# A minibinder against ribosomal protein bL9

The binder covered a broad surface of bacterial large ribosomal subunit protein bL9: a proline-containing loop near the N terminus, one face of a long helix, and a neighbouring region rich in acidic residues and histidines.

Target sequence: MRVILQKPVENLGAPGDVVEVADGYARNYLVPRGLAVKATKGAMRHAESLRRAHEARVAKARAEAEAAAQRISAAALRIPARVGEEGKLFGSITAEQIAEEIERQAGVAVDRHDVRLDQPIRSVGVHEVRVHLFAGVDPVVQVEVVPAG

Starting binder, a helical protein of 75 residues: FLERIYRRMREYFERYRDEMSEYEEDMFRIIFIKLRVFMRRNRGNNIEDFIEFLRQLDEDELIIIRRFLRRILRQ

Modelled complex:
Amino acid sequence: MRVILQKPVENLGAPGDVVEVADGYARNYLVPRGLAVKATKGAMRHAESLRRAHEARVAKARAEAEAAAQRISAAALRIPARVGEEGKLFGSITAEQIAEEIERQAGVAVDRHDVRLDQPIRSVGVHEVRVHLFAGVDPVVQVEVVPAG
Amino acid sequence: FLERIYRRMREYFERYRDEMSEYEEDMFRIIFIKLRVFMRRNRGNNIEDFIEFLRQLDEDELIIIRRFLRRILRQ
Repeated sequence: MRVILQKPVENLGAPGDVVEVADGYARNYLVPRGLAVKATKGAMRHAESLRRAHEARVAKARAEAEAAAQRISAAALRIPARVGEEGKLFGSITAEQIAEEIERQAGVAVDRHDVRLDQPIRSVGVHEVRVHLFAGVDPVVQVEVVPAG
Repeated sequence: FLERIYRRMREYFERYRDEMSEYEEDMFRIIFIKLRVFMRRNRGNNIEDFIEFLRQLDEDELIIIRRFLRRILRQ
């Protein structure tokens, strides 16, 4: 039996997918629970609507991420740190600190796991740090580490 | 609490992303964005705050996140 999924079904598919399943599975599990409907010609138009709704959800999320990326790219983060000899810090600047400064200065909620920092920053100067916001949205923020007094 | 949930979701996503459909991957990324925004607004991190976050999700988002929660809670 061909059915159109109305909800995500693990190991079967996404809303709007047309799948072939055993008749009993469709009639006794999927259809009664509202997880699928029989794949009729009229139902196929609804299936397209479900797929378009998901595409719109993704497009909205991407647009919001792109707006956030512009705010991050426009930010010039200045992080004061204690400096020892030769411009080296006594400690380091971590991904968590950078995420906190992005939120404070650019108003964008960023988790430390999304800040792409191979090693903590240990020197003064300007460092370019990439931040992951969404699929294909990975802005670069300029982080200037300055001596604290 | 919420930061720990977020971290575990990130770990689950990275471990299993190659086994996920494009739909599932998109849904997790959308849920991550929503949780990050919620955590920014709710600095008190308890189970009631997480339940309130879940109430803001639509049914399809809830279906996806429940798969993760079942796995993490059955450890």

All structures and binding effects described here were inferred by computation, not observed in experiments. Each mutant was compared with the parent sequence, meaning the best design up to that point.

## The N-terminal loop and the acidic region

Asp60Phe + Arg67Trp was expected to enhance affinity and became the parent sequence. Binder position 60 traded a salt bridge with target Lys7 for packing against target Lys7, Pro8 and Pro15. Binder Trp67 covered target Pro8, Val9 and Glu10, where arginine had reached only Glu10. Aromatic rings pack well against proline, which may explain the pair's benefit.

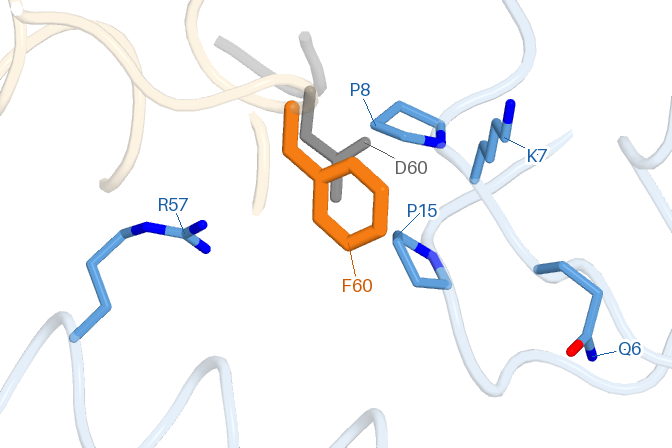
Asp60Phe beside target Lys7, Pro8 and Pro15, with the old side chain gray, the new one orange and target residues blue. The close-ups each come from a single predicted structure, whose polar contacts are dashed; some don't hold up in repeat predictions, and the text doesn't count them.

Glu14Tyr + Glu52Ser + Arg71Lys left predicted affinity about the same and was not kept. Binder Tyr14 replaced a like-charge approach to target Asp114 with a hydrogen bond, but hydrogen bonds elsewhere were lost, perhaps offsetting it. Binder Lys71 preserved the salt bridge to target Glu10, and position 52 made no lasting contact.

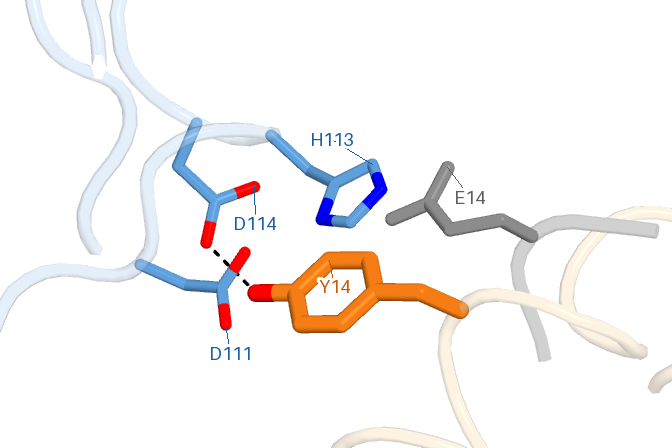
Glu14Tyr beside target Asp111, His113 and Asp114.

Arg36Ser + Glu59Lys + Ile63Phe was predicted to bind much more weakly and was discarded. Salt bridges to target Glu103 and Lys7 disappeared, binder position 63 left target Lys7 and Pro8, and the whole binder shifted. Placing lysine near target Lys7 may have turned attraction into repulsion, though the three effects could not be separated.

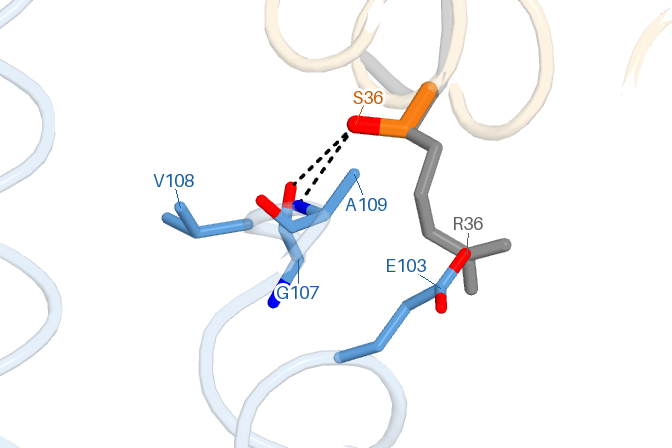
Arg36Ser near target Glu103, Gly107 and Ala109, with the old binder laid onto the new pose.

Phe50Leu + Phe60Asp made little difference to predicted affinity, so the parent sequence stood. Binder position 50 lay off the interface, while the restored Asp60 recovered its salt bridge to target Lys7 at the cost of some packing. Either chemistry seemed acceptable there, suggesting, without isolating it, a role for binder Trp67 in the earlier gain.

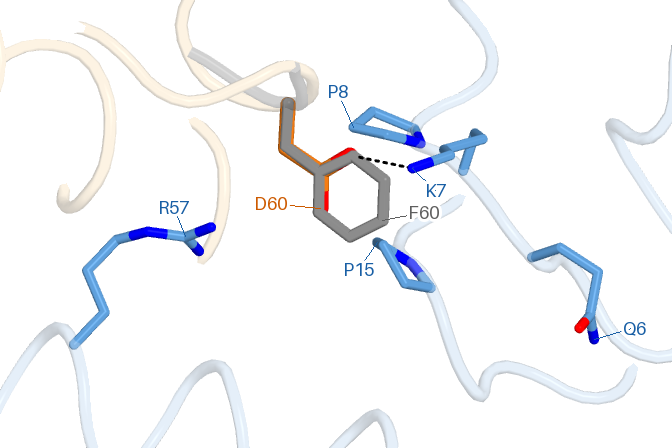
Phe60Asp beside target Lys7, Pro8 and Pro15.

## The charged rim and the long helix

With Glu3Arg + Arg40Glu + Ile64Val, predicted affinity increased, and all three mutations were carried forward. Binder Arg3 took over the pairing with target Glu103 from position 40, where glutamate now formed a salt bridge with target Arg71 and a hydrogen bond to the backbone of target Ala109. Binder Val64 still touched target Pro8. The charge reversals plausibly worked together, giving both target charges a partner.

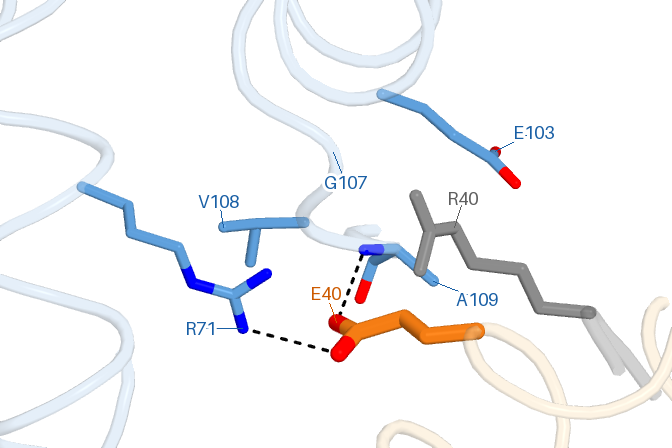
Arg40Glu among target Arg71, Glu103, Val108 and Ala109.

Arg7Ser + Ile33Val was predicted to bind more tightly and became the parent sequence. Binder Arg7 had paired with target Asp111 but sat near the positive target Arg112. Serine hydrogen-bonded to the same aspartate, probably without that repulsion. The smaller binder Val33 stayed against target Glu64 and Phe134 and exchanged target Ala65 for Ala61.

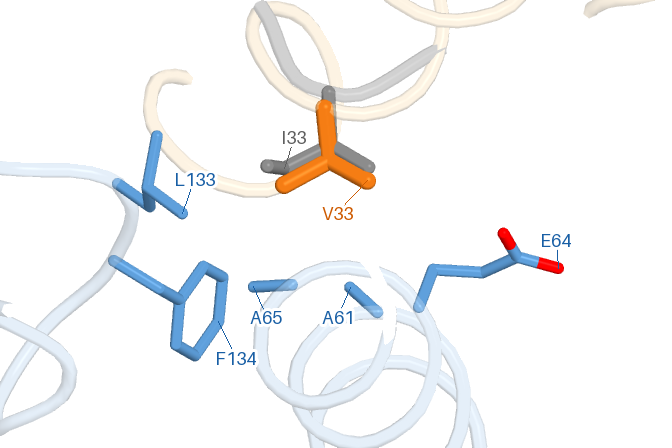
Ile33Val beside target Ala61, Glu64, Ala65 and Phe134.

For Arg3Thr + Tyr23Asn + Ile30Val, predicted affinity was far lower, and the mutant was dropped. Binder Thr3 lost the salt bridge to target Glu103. Binder Asn23 gained a hydrogen bond to target Asp17 but gave up the tyrosine's packing on target Pro8 and Pro15, probably a poor exchange. Binder Val30 retained the isoleucine's partners.

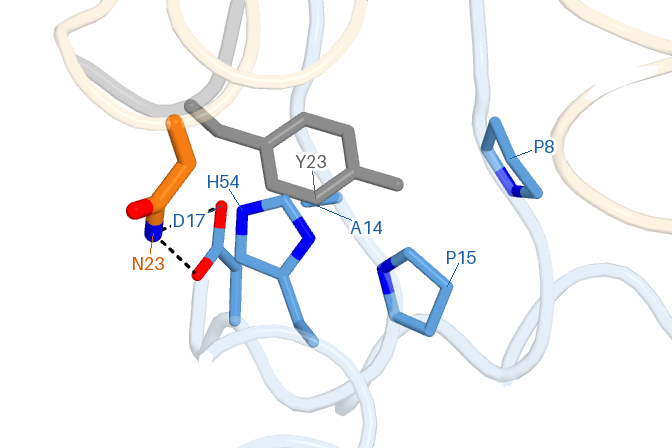
Tyr23Asn among target Pro8, Pro15, Asp17 and His54.

Ile30Phe + Met39Val was expected to reduce affinity sharply and was rejected. The binder could not be placed reliably, so its new contacts were unknown. Binder Ile30 had nestled against target Arg57, Val58 and Ala61, where a bulky ring might not fit, but Met39 had also touched the target, at Ala109.

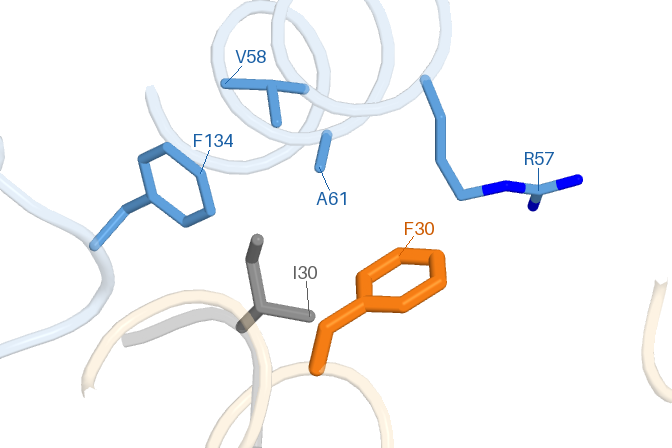
Ile30Phe with target Arg57, Val58, Ala61 and Phe134.

Arg3Ser + Glu61Gln + Arg71Ile greatly decreased predicted affinity and was set aside. Again, no dependable model of the complex emerged. The replaced residues had formed salt bridges with target Glu103, Arg57 and Glu10, respectively, so the mutant may have lost several widely spaced anchors at once.

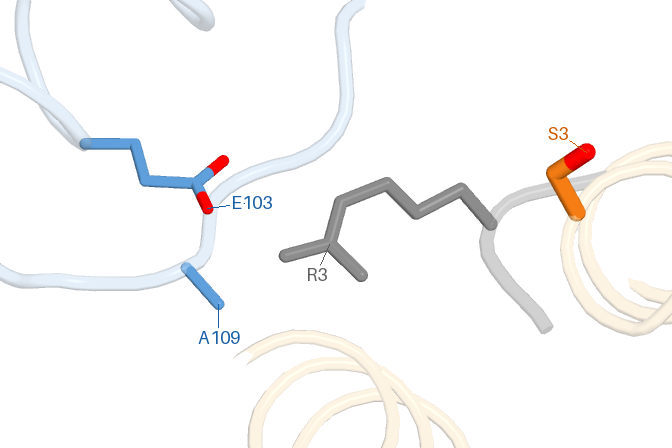
Arg3Ser with target Glu103 and Ala109.

Glu14Asn + Glu40Asp + Arg71Ala was predicted to bind more weakly, leaving the parent sequence in place. The shorter binder Asp40 still paired with target Arg71. Binder positions 14 and 71, however, lost their salt bridges to target Arg116 and Glu10, which seemed the likelier cause.

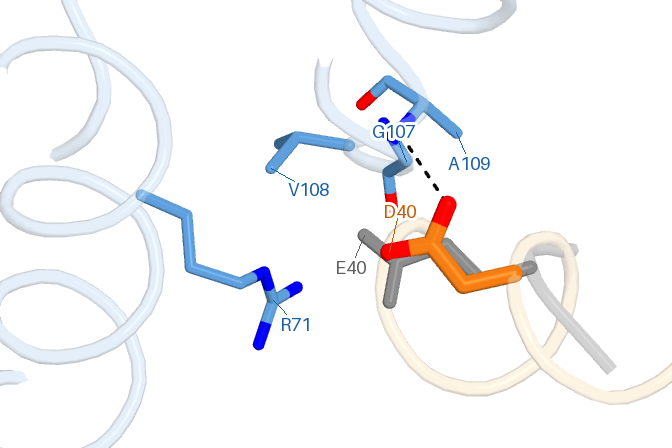
Glu40Asp beside target Arg71, Val108 and Ala109.

## The histidines and their surroundings

Predicted affinity was higher for Glu14Tyr + Arg29Glu + Phe32Gly, which became the parent sequence. Binder position 14 gave up its salt bridge to target Arg116, lay against target His113 and His132, and hydrogen-bonded to target Asp114. Binder Glu29 kept a hydrogen bond to target His132 and added one to the backbone of target Ala135, a natural role for a carboxylate. Binder position 32 made no lasting contact. Since Tyr14 had appeared in a neutral mutant, the gain may have depended on its companions or on the changed parent sequence.

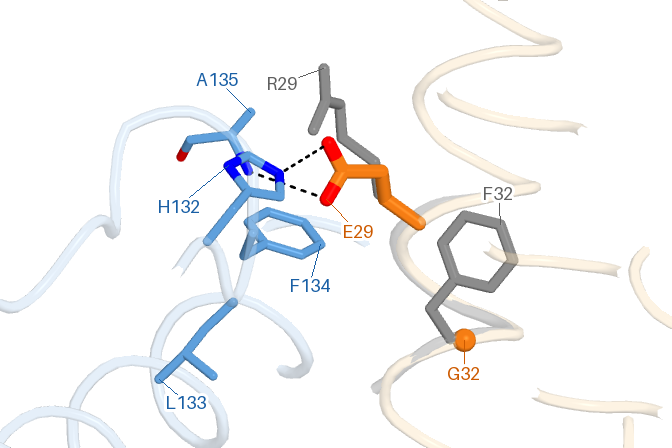
Arg29Glu + Phe32Gly near target His132, Phe134 and Ala135.

Glu11Arg + Arg43Pro had no appreciable effect on predicted affinity and was not adopted. Either charge at binder position 11 rested against target His113. Binder Pro43 lost a salt bridge to target Glu103, perhaps tolerably because binder Arg3 still supplied one.

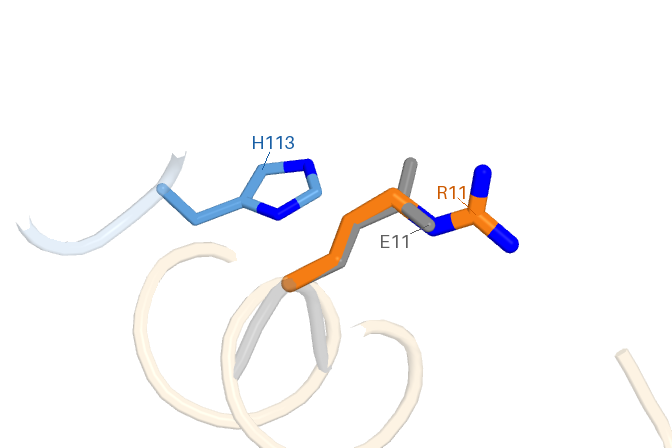
Glu11Arg beside target His113.

With Ser7Tyr + Asp58Asn + Glu61Lys, predicted affinity decreased steeply, and the parent sequence was retained. Binder positions 58 and 61 both lost salt bridges to target Arg57, which the new lysine might also have repelled. Binder Tyr7 hydrogen-bonded to target Glu103 in place of the serine's bonds to target Asp111 and His113. Either disruption could have contributed.

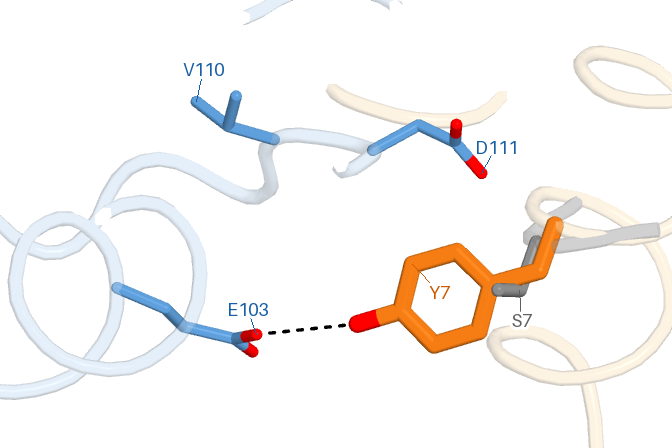
Ser7Tyr near target Glu103, Val110 and Asp111, with the old binder laid onto the new pose.

## The long helix and its flanking loops

Glu11Arg + Val37Ile was predicted to bind about as tightly as the parent sequence, which stayed. Binder Arg11 again touched target His113. Binder Ile37 met target Glu64 as valine had, so its extra carbon found no new partner.

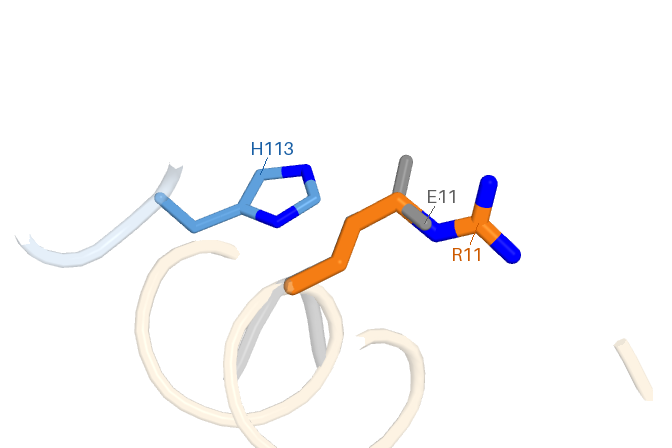
Glu11Arg next to target His113.

Ser21Thr + Val37Ile + Phe50Leu left predicted affinity essentially unchanged and was not kept. Binder positions 21 and 50 had no persistent contact with the target. As in the previous mutant, binder Ile37 stayed on target Glu64 while binder Val33 lost touch with it.

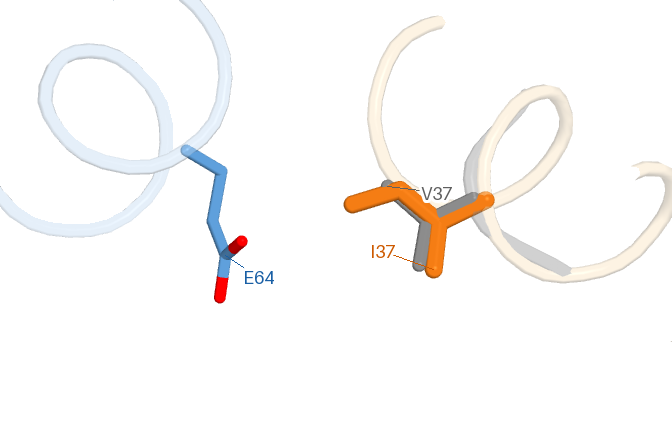
Val37Ile beside target Glu64.

For Tyr14His + Val37Ile + Met39Leu, predicted affinity was similar, and nothing was carried forward. Binder His14, another polar ring, preserved the packing on target His113 and His132 and the hydrogen bond to target Asp114. Binder Ile37 behaved as before, and Leu39, like methionine, only grazed target Ala109.

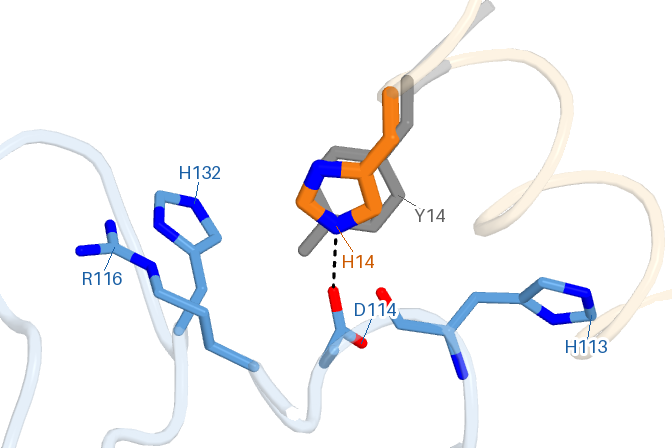
Tyr14His among target His113, Asp114, Arg116 and His132.

Val37Tyr + Trp67Ser was expected to reduce affinity and was discarded. Binder Trp67 had spanned target Pro8, Val9 and Glu10, whereas serine scarcely reached the last of these. This again suggested that the loop favored a broad ring, although binder Tyr37 also lost most of the contact with target Glu64.

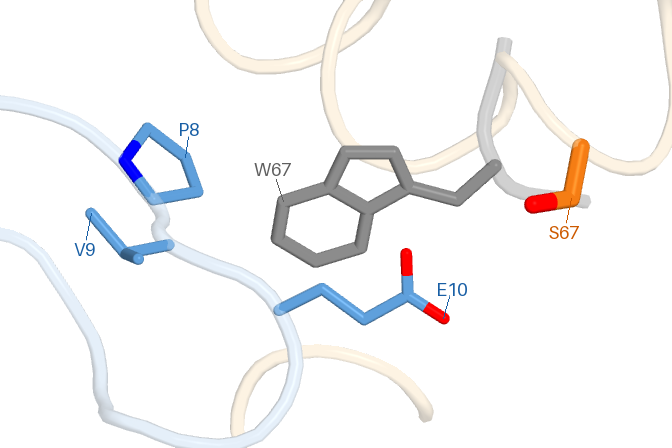
Trp67Ser beside target Pro8, Val9 and Glu10.

Ile30Glu + Met39Ser had lower predicted affinity and was rejected. Binder Glu30 remained against target Arg57 and Ala61 but lost target Val58 and Phe134, while position 39 stayed marginal. A carboxylate was probably ill suited to this largely nonpolar patch.

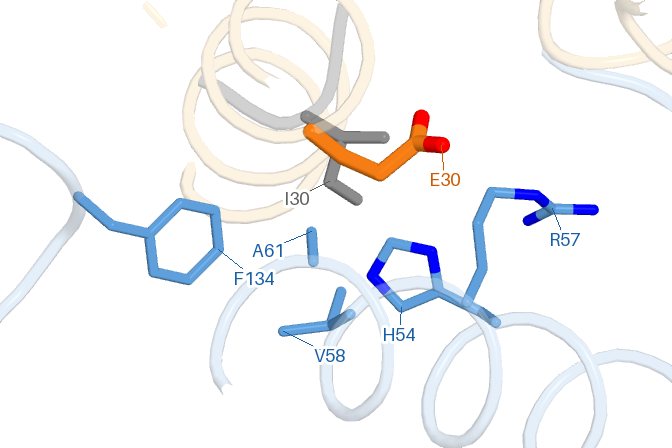
Ile30Glu among target Arg57, Val58, Ala61 and Phe134.

## The whole interface

The best design combined Glu3Arg + Arg7Ser + Glu14Tyr + Arg29Glu + Phe32Gly + Ile33Val + Arg40Glu + Asp60Phe + Ile64Val + Arg67Trp. It was predicted to bind far more tightly than the starting binder, with a confidently modelled interface.

Final sequence: FLRRIYSRMREYFYRYRDEMSEYEEDMFEIIGVKLRVFMERNRGNNIEDFIEFLRQLDEFELIVIRWFLRRILRQ

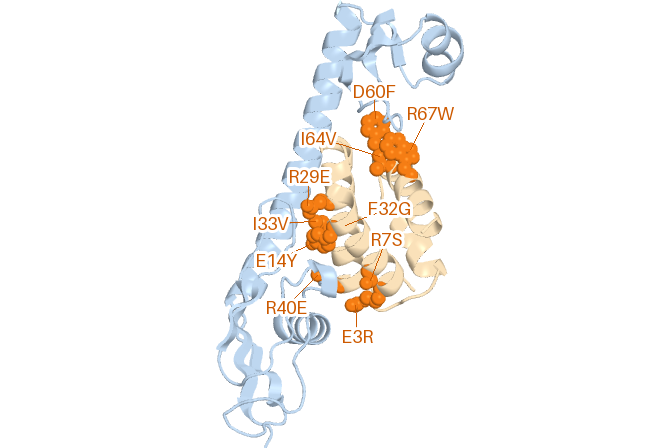
The final complex, with the target pale blue, the binder pale orange and side chains that differ from the start as orange spheres.

Because mutations came in groups, the preferences of single positions remained inferences. At the centre, the predictions favored moderately sized aliphatic residues at binder positions 30 and 33, against the target's long helix and Phe134. They favored aromatic rings at binder positions 23 and 67 over the target's N-terminal loop, while position 60 accepted phenylalanine or aspartate. Near the target's histidines, the preferred binder residues were a small hydrogen-bonding one at 7, a polar ring at 14 and glutamate at 29.

Around the rim, the predictions favored complementary charges: positive at binder positions 3 and 71 for target Glu103 and Glu10, and negative at binder position 40 for target Arg71, at 59 for target Lys7, and at 58 and 61 for target Arg57. They argued against removing several of these salt bridges together, replacing the rings at binder positions 23 and 67 with small polar residues, or putting bulk or charge at binder position 30.